# Side-chain edits in a nanobody designed against a Bacillota 4Fe-4S binding domain protein

Target sequence, possibly one domain of the protein: MGQYFNVKKNFGFGCMRLPLKGKDIDYENFSKMVDVFLENGFNYFDTAHGYMDGKSELALKKCLTTRYPRDQYVLTDKLSTHHFNRQEEIRPLLESQLQACGVEYFDFYLMHAQDKNIFDD

Starting nanobody sequence: QVQLVESGGGLVQAGGSLRLSCAASGFTSSNYSTHWYRQAPGKEREWVAAIYTFVDTTHYADSVKGRFTISRDNAKNTVYLQMNSLKPEDTAVYYCNVKSFDDDDGRKNYWGQGTQVTVSS

Computed backbone of the complex, before any changes:
């Protein structure tokens, strides 16, 4: 169980707090951090829709997912229970997060309200 | 501080159309979703449609797909629900709901007071 899915090395990039230039994300610096991270053999990235008021997901699109082939990284996003009222809203929320991140799938999609992993296509 | 005001409800014959409006004020975040829900007498509130601001995607419940259209006017901070080909089964109180993705508090889920739609046969 040392390697789960296609995760390389036991270390991931958490996107909760990205570098800033004033009020905006410093996309140039974040892109360099992504490049260095991948160059050193790491490939796991973690975000959530609430991170940086939705800007974390959008930054991943600009700095990672439009710049690297999809098979070179593992991307986790999260389903936060306070972002929906009814089960019918989960798919729309997931589709919105996929579009924001610029990917067709997440490798993992986790429940944020409890510390449980739920695979949801 | 946050206020949602629905308008545009009324009495209409089957096959007719109505346009509902949800005017929003008092938000500090630009990342949110706007939803329409409805509740018929003696039934549970059901989700109808959604629009997400930062990816500009729209989503619909199967029961209204092809007949209802959700849209947004950013200049007026107003979301619309265009309801065409109305059926008696569409009779309900329609509620506007906004989910803010701001991390700040537990008040991330705001509701309007509702507007009555009655479709006569």
């Amino acid at each position: 169980m040392g390697q789960y899915f296609n995760v390389k090395k036991n270390f991931g990039f958490g996107c909760m707090r990205l570098p800033l230039k004033g009020k905006d994300i410093d996309y140039e610096n974040f892109s360099k951090m992504v490049d260095v991270f991948l160059e050193n053999g790491f490939n796991y990235f973690d975000t959530a829709h609430g991170y940086m008021d939705g800007k974390s997901e959008l930054a991943l699109k600009k700095c990672l997912t439009t710049r690297y082939p999809r098979d070179q990284y593992v991307l986790t996003d999260k389903l936060s229970t306070h972002h929906f009222n009814r089960q019918e809203e989960i798919r729309p929320l997931l589709e919105s997060q996929l579009q924001a991140c610029g990917v067709e799938y997440f490798d993992f999609y986790l429940m944020h309200a409890q510390d449980k992993n739920i695979f949801d296509d | 501080q946050v206020q949602l005001v629905e308008s545009g409800g009324g009495l209409v014959q089957a096959g007719g159309s109505l346009r509902l409006s949800c005017a929003a004020s008092g938000f500090t975040s630009s990342n949110y979703s706007t939803h329409w829900y409805r509740q018929a007498p003696g039934k549970e509130r059901e989700w109808v449609a959604a629009i997400y601001t930062f990816v500009d995607t729209t989503h619909y419940a199967d029961s209204v797909k092809g007949r209802f259209t959700i849209s947004r006017d950013n200049a007026k901070n107003t979301v619309y629900l265009q309801m065409n080909s109305l059926k008696p089964e569409d009779t309900a109180v329609y509620y506007c709901n906004v989910k803010s993705f701001d991390d700040d508090d537990g008040r991330k889920n705001y509701w309007g007071q509702g507007t009555q739609v009655t479709v006569s046969s």

The site comprised a helical stretch of the target, including Glu89, Pro92, Leu93, Ser96 and Ala100, bordered by His82 to Arg86 and by a loop carrying His49 and Asp53. The binder's CDR2 lay against the helix, its CDR1 met the loop, and CDR3 and framework residues engaged the remainder.

Every structure and outcome here was a model's prediction, not an experimental result. Each variant was compared with the reference, the best design up to that point, initially the starting nanobody. Numbering is sequential along each chain rather than by an antibody scheme, and residues belong to the binder unless assigned to the target.

## 1. p.Asn31Gln and p.His59Met

Given p.Asn31Gln and p.His59Met, the binder was predicted to bind the target worse. In CDR1, Asn31 had hydrogen-bonded to target His49 and the Asp53 backbone, whereas the longer glutamine found no stable partner. Met59 in CDR2 kept target Pro92 and reached Glu95, so the lost CDR1 bonds seemed the likelier cause.

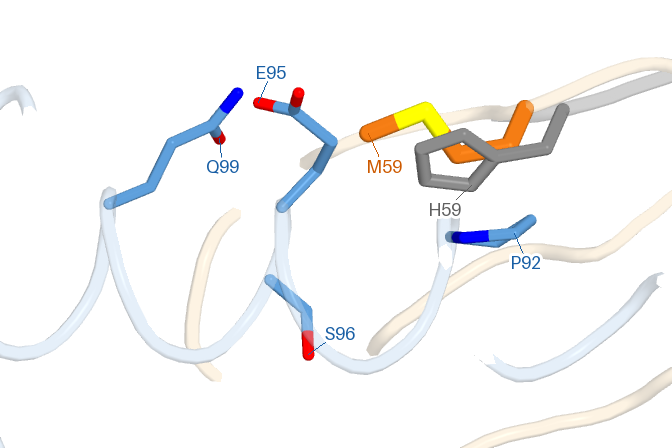
The p.His59Met edit beside target Pro92 and Glu95, with the old side chain gray, the new one orange and target residues blue. Here and below, any dashes link polar atoms that lie close in one sampled model; the text follows the consensus of the predictions, so the two can differ.

## 2. p.Val55Ser, p.Lys99Val and p.Phe101Tyr

In the model, p.Val55Ser, p.Lys99Val and p.Phe101Tyr appeared to impair binding. Val99 in CDR3 lacked the lysine's salt bridge to target Glu89 and its reach to Phe84 and Asn85. Ser55 in CDR2 gave up packing against target Gln99 and Ala100, though its backbone bonded to Gln99. Tyr101 preserved the existing contacts, pointing to the shortened or polar replacements.

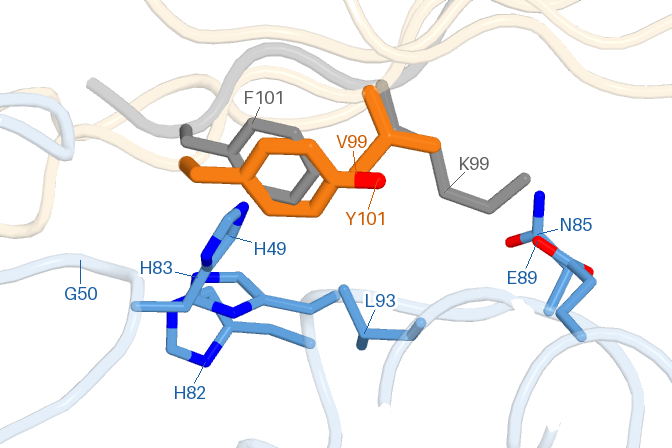
The p.Phe101Tyr and p.Lys99Val edits near target His49, His83 and Glu89.

## 3. p.Ser29Tyr, p.Phe54Tyr and p.Phe101Tyr

Together, p.Ser29Tyr, p.Phe54Tyr and p.Phe101Tyr left predicted binding about the same. Tyr54 in CDR2 added hydrogen bonds to target His49, Glu57 and the Ser96 backbone. However, Tyr29 lost the serine's bond to target Asp53, and Tyr101 lost target Leu93. Gains and losses may have cancelled.

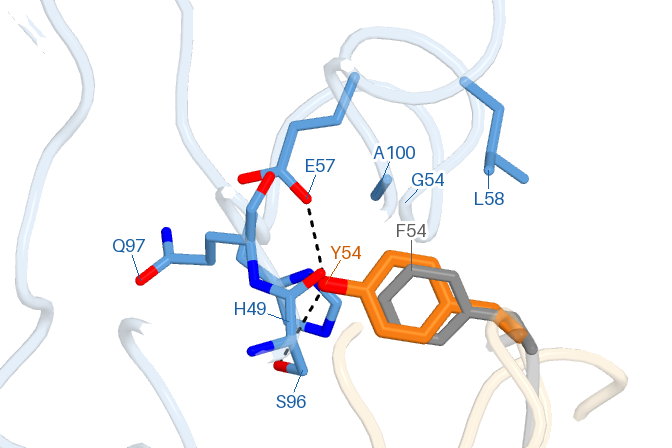
The p.Phe54Tyr edit among target His49, Glu57 and Ser96.

## 4. p.Asn31Glu, p.His59Trp and p.Lys99Arg

With p.Asn31Glu, p.His59Trp and p.Lys99Arg, the binder was expected to bind far worse. No reliable complex emerged, leaving no new contacts to interpret. Glu31 might have been repelled by target Asp53, or the bulky Trp59 might have crowded target Pro92.

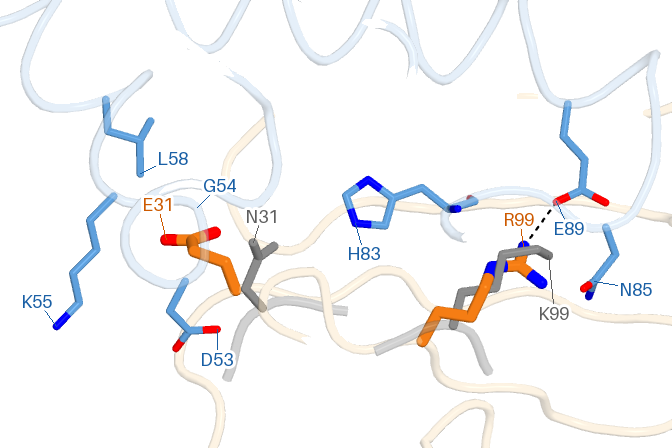
The p.Lys99Arg and p.Asn31Glu edits with target Asp53, His83 and Glu89.

## 5. p.Asp102Ser and p.Asn109Ile

The CDR3 edits p.Asp102Ser and p.Asn109Ile appeared to have essentially no effect on predicted binding. Position 102 only grazed target Asp53 with either side chain. Isoleucine could not keep Asn109's hydrogen bond to target Asn85, but Lys99 formed one, perhaps compensating.

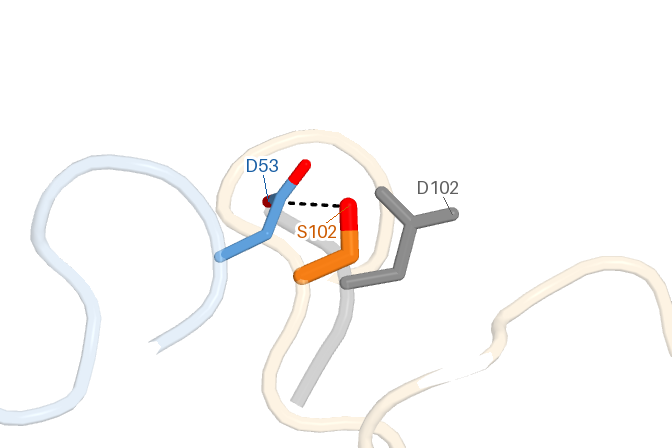
The p.Asp102Ser edit beside target Asp53.

## 6. p.Asn31Ser, p.Tyr52Phe and p.Lys99Arg

Combining p.Asn31Ser, p.Tyr52Phe and p.Lys99Arg made computed binding weaker. The shorter Ser31 stayed against target Asp53 but no longer bonded to His49. Phe52 in CDR2 retained the tyrosine's packing, while Arg99 kept the salt bridge to target Glu89 and added hydrogen bonds. Position 31 was thus a plausible, unproven source of the decline.

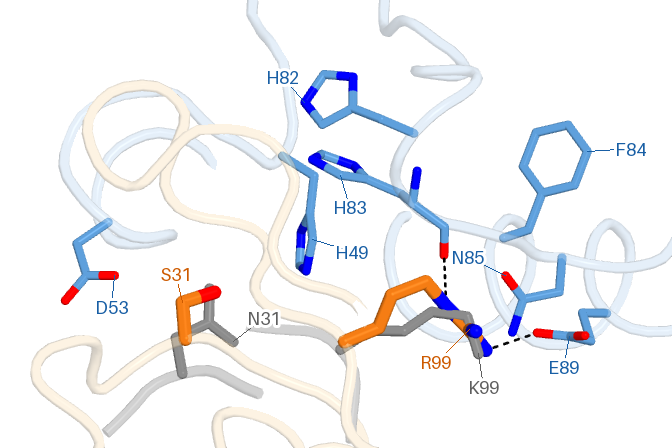
The p.Lys99Arg and p.Asn31Ser edits with target His49, Asp53 and Glu89.

## 7. p.Asp102Arg, p.Asp103Thr and p.Lys108Leu

Given p.Asp102Arg, p.Asp103Thr and p.Lys108Leu in CDR3, the binder was predicted to bind much as before. Despite its opposite charge, Arg102 formed no salt bridge with target Asp53. Thr103 still rested on target Gly50, and Leu108 lost the lysine's contact with target His82. These contacts seemed peripheral in this pose.

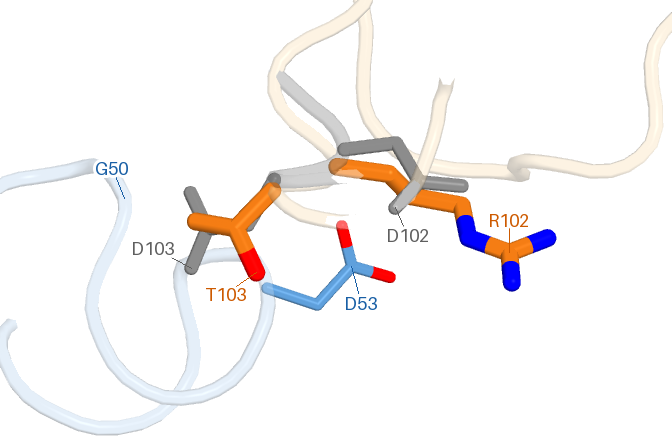
The p.Asp103Thr and p.Asp102Arg edits near target Gly50 and Asp53.

## 8. p.Ser30Glu and p.Asn97Asp

In the model, p.Ser30Glu and p.Asn97Asp appeared to leave binding largely unaffected. Glu30 in CDR1 bonded to target Asp53 through its backbone, which requires no particular side chain. Asp97 in CDR3, similar in shape to asparagine, preserved the hydrogen bond to target Asn85.

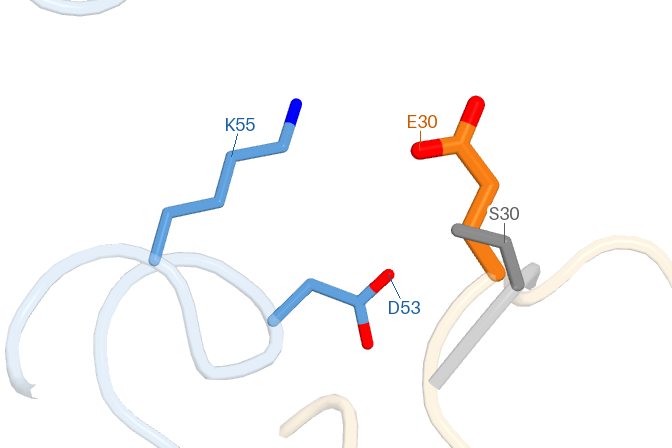
The p.Ser30Glu edit near target Asp53 and Lys55.

## 9. p.Tyr52Arg, p.Asn97Asp and p.Asn109His

The edits p.Tyr52Arg, p.Asn97Asp and p.Asn109His made predicted binding far weaker. The binder could not be placed with confidence. Because Asp97 and another replacement at 109 had been tolerated, suspicion fell on Arg52, which substituted a flexible, charged chain for the ring covering target Pro92, Leu93 and Ser96.

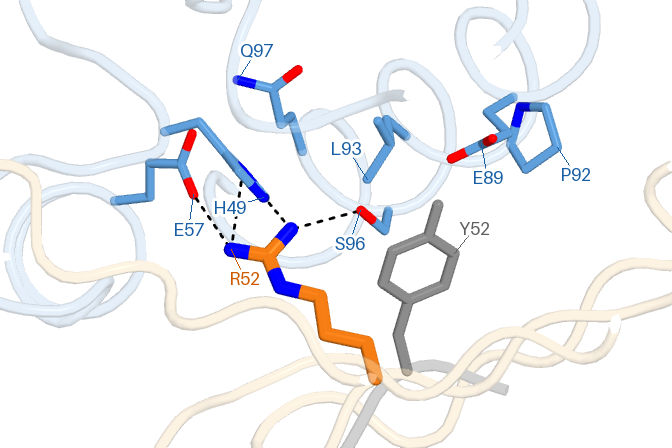
The p.Tyr52Arg edit with target Pro92, Leu93 and Ser96.

## 10. p.Phe54Pro and p.Lys108Asn

With p.Phe54Pro and p.Lys108Asn, the binder was expected to bind better, and this variant became the reference. Where lysine had merely leaned on target His82, Asn108 hydrogen-bonded to its backbone. Pro54 surrendered the ring's packing against target His49 and Ala100, while Asn31 shifted to the target His49 backbone. The new CDR3 bond offered one explanation, although neither edit was tested alone.

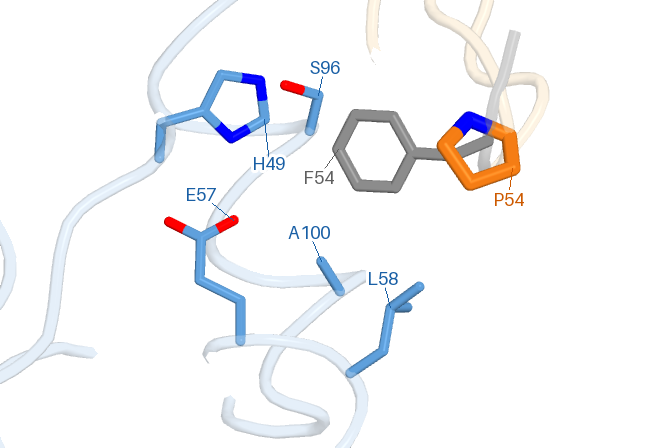
The p.Phe54Pro edit near target His49, Leu58 and Ala100.

## 11. p.Pro54Phe, p.Asp102Asn and p.Arg107Lys

In the model, p.Pro54Phe, p.Asp102Asn and p.Arg107Lys appeared to impair binding. Phe54 packed against target His49, Ser96 and Ala100, Asn102 removed a like-charge pairing with target Asp53, and position 107 remained off the interface. Ser30 lost its bonds to target Asp53, but otherwise the contacts explained the result poorly.

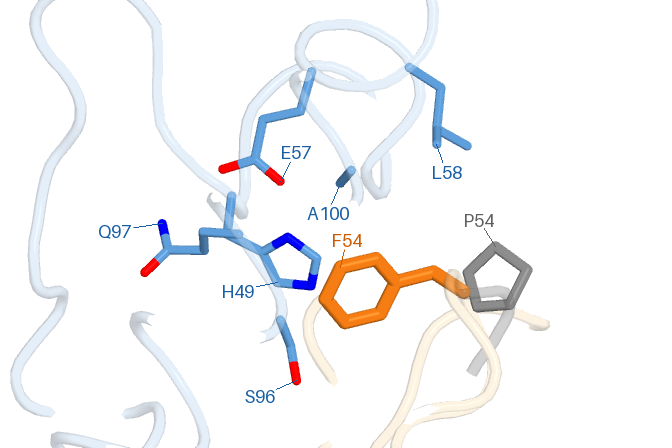
The p.Pro54Phe edit among target His49, Ser96 and Ala100.

## 12. p.Ser29Leu, p.Ser30Asp and p.Asn108Lys

Together, p.Ser29Leu, p.Ser30Asp and p.Asn108Lys made computed binding far weaker. No dependable pose was obtained. Both serines had hydrogen-bonded to target Asp53; leucine offered no hydroxyl, and aspartate brought a like charge. Reverting Asn108 removed the side chain that had bonded to target His82, though lysine had supported a pose in the starting design.

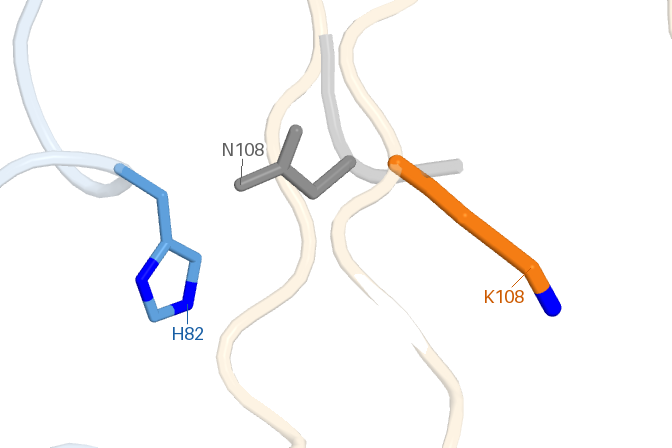
The p.Asn108Lys edit beside target His82.

## 13. p.Val55Ala, p.Ser100Pro and p.Asp103Arg

Given p.Val55Ala, p.Ser100Pro and p.Asp103Arg, the binder was predicted to bind worse. Ala55 only brushed target Gln99, abandoning the valine's packing along the helix. Arg103 exchanged contact with target Gly50 and a hydrogen bond to His83 for packing against His82. Either loss could have mattered, as could stiffening of CDR3 by proline.

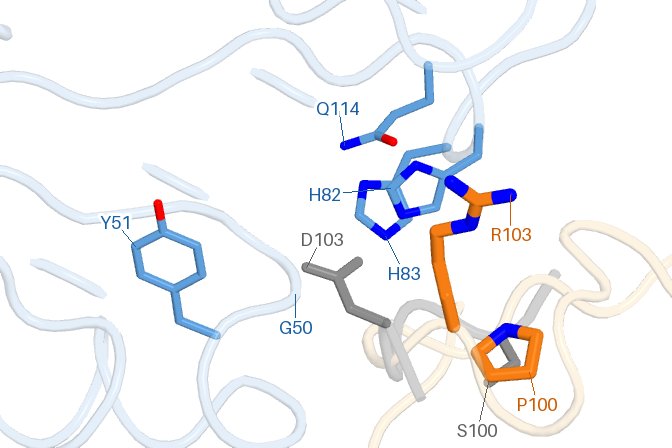
The p.Asp103Arg and p.Ser100Pro edits near target Gly50, His82 and His83.

## 14. p.Tyr52Phe, p.Lys99Arg and p.Asp102Glu

The edits p.Tyr52Phe, p.Lys99Arg and p.Asp102Glu appeared to impair predicted binding. Phe52 again kept its packing, but Arg99 lacked the lysine's hydrogen bond to target Asn85, and Glu102 retained the like charge near target Asp53 without packing against it. The first two edits recurred from variant 6, suggesting that at least one was less conservative than it looked.

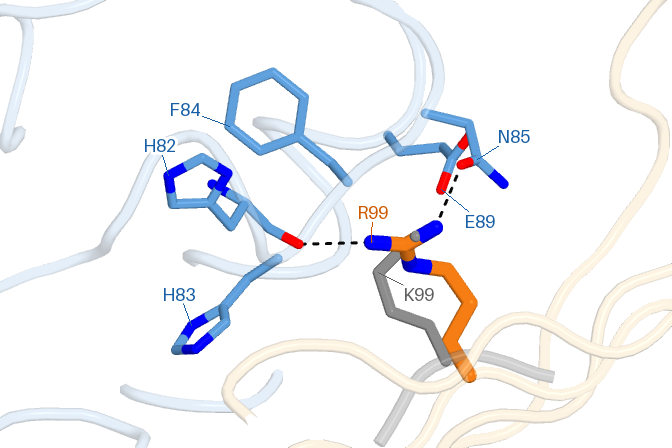
The p.Lys99Arg edit near target His83, Phe84 and Asn85.

## 15. p.Pro54Phe, p.Arg107Lys and p.Asn108Tyr

Combining p.Pro54Phe, p.Arg107Lys and p.Asn108Tyr made modelled binding weaker. Tyr108 lay against target His82 without the asparagine's backbone bond, a plausible cost. Phe54 settled on target Gly54 and Leu58, away from its earlier seat by Ala100. Lys107 made no lasting contact.

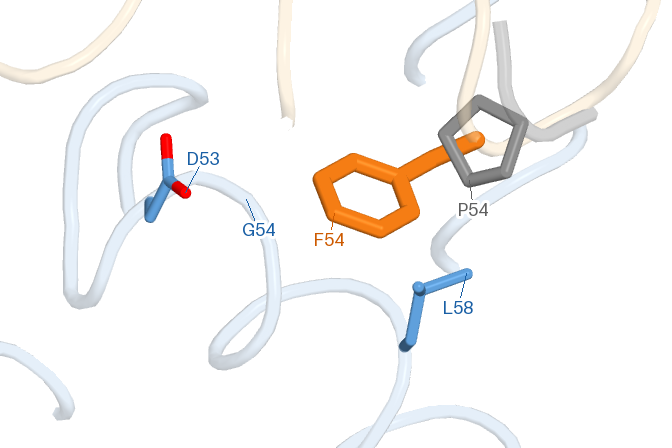
The p.Pro54Phe edit near target Gly54 and Leu58.

## 16. p.Thr34Val, p.Pro54Phe and p.Ser100Asp

With p.Thr34Val, p.Pro54Phe and p.Ser100Asp, the binder was expected to bind better, and this variant became the reference. Phe54 packed against target His49, Ser96 and Ala100, Asn31 regained its original bonds, and Thr57 bonded to target Ser96, although Ser29 and Ser30 released target Asp53. Variant 11 had shown the same ring contacts yet fared worse, so these alone could not explain the gain. Val34 in CDR1 and Asp100 in CDR3 had no stable target contacts and may have acted through loop shape.

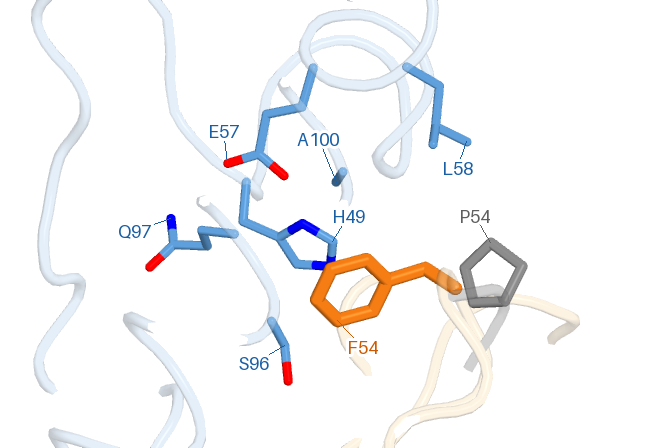
The p.Pro54Phe edit with target His49, Ser96 and Ala100.

## 17. p.Phe54Tyr and p.Asp102Asn

In the model, p.Phe54Tyr and p.Asp102Asn appeared to impair binding. Tyr54 kept the ring's packing and bonded to target Ser96, but Thr57 and His59 lost their bonds to that residue, possibly through competition. Asn102 relieved the like charge near target Asp53 but scarcely contacted it.

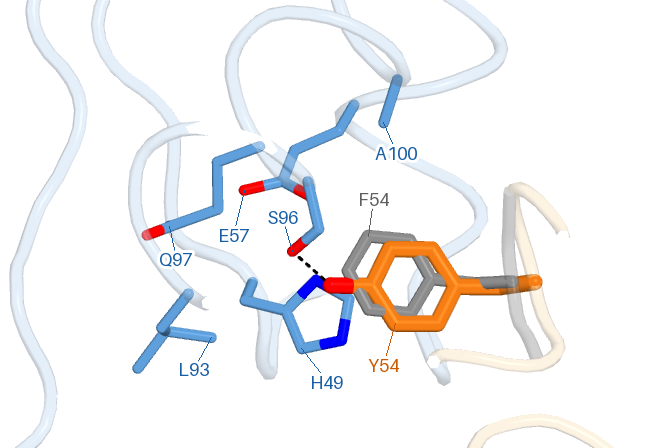
The p.Phe54Tyr edit near target His49, Ser96 and Ala100.

## The final design and the target's preferences

Variant 16 was the best design overall. It differed from the start by p.Thr34Val, p.Ser100Asp and p.Lys108Asn and was predicted to bind far better, with moderate confidence in its interface.

Final sequence: QVQLVESGGGLVQAGGSLRLSCAASGFTSSNYSVHWYRQAPGKEREWVAAIYTFVDTTHYADSVKGRFTISRDNAKNTVYLQMNSLKPEDTAVYYCNVKDFDDDDGRNNYWGQGTQVTVSS

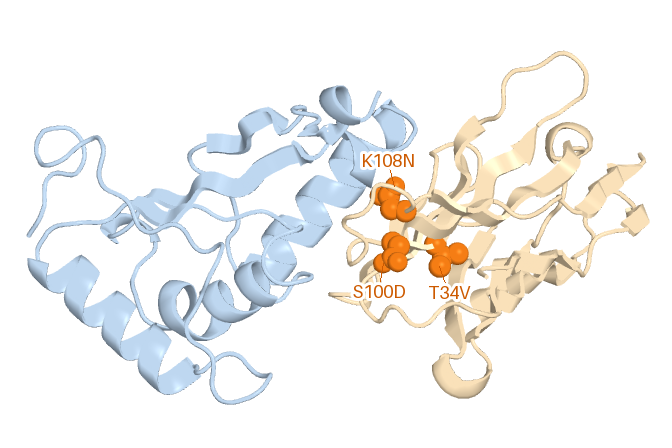
The final complex, with the target pale blue, the binder pale orange and side chains differing from the start as orange spheres.

Since edits always came in groups, individual preferences remained inferences. Along the target helix, the predictions favored Tyr52 over Pro92 and Leu93, a branched hydrophobic Val55 by Ala100, and small polar partners for Ser96 at binder positions 57 and 59. Phenylalanine suited position 54 in the final context, although proline had also served. The unedited framework residues Tyr37, Arg45 and Trp47 supported the interface between target Asn85 and Pro92.

Off the helix, the predictions favored short amides: Asn31 bridging target His49 and Asp53, and Asn108 meeting the target His82 backbone. They also favored Lys99 beside target His83 to Asn85, with an aromatic ring at 101 against target His49 and His83, and Val34 and Asp100 as possible indirect supports.

The predictions disfavored variants that replaced Asn31, Tyr52 or Lys99, shrank Val55, or stripped both CDR1 serines from beside target Asp53. Neutralizing Asp102 brought no evident benefit, and added hydrogen bonds did not reliably help when existing ones were lost.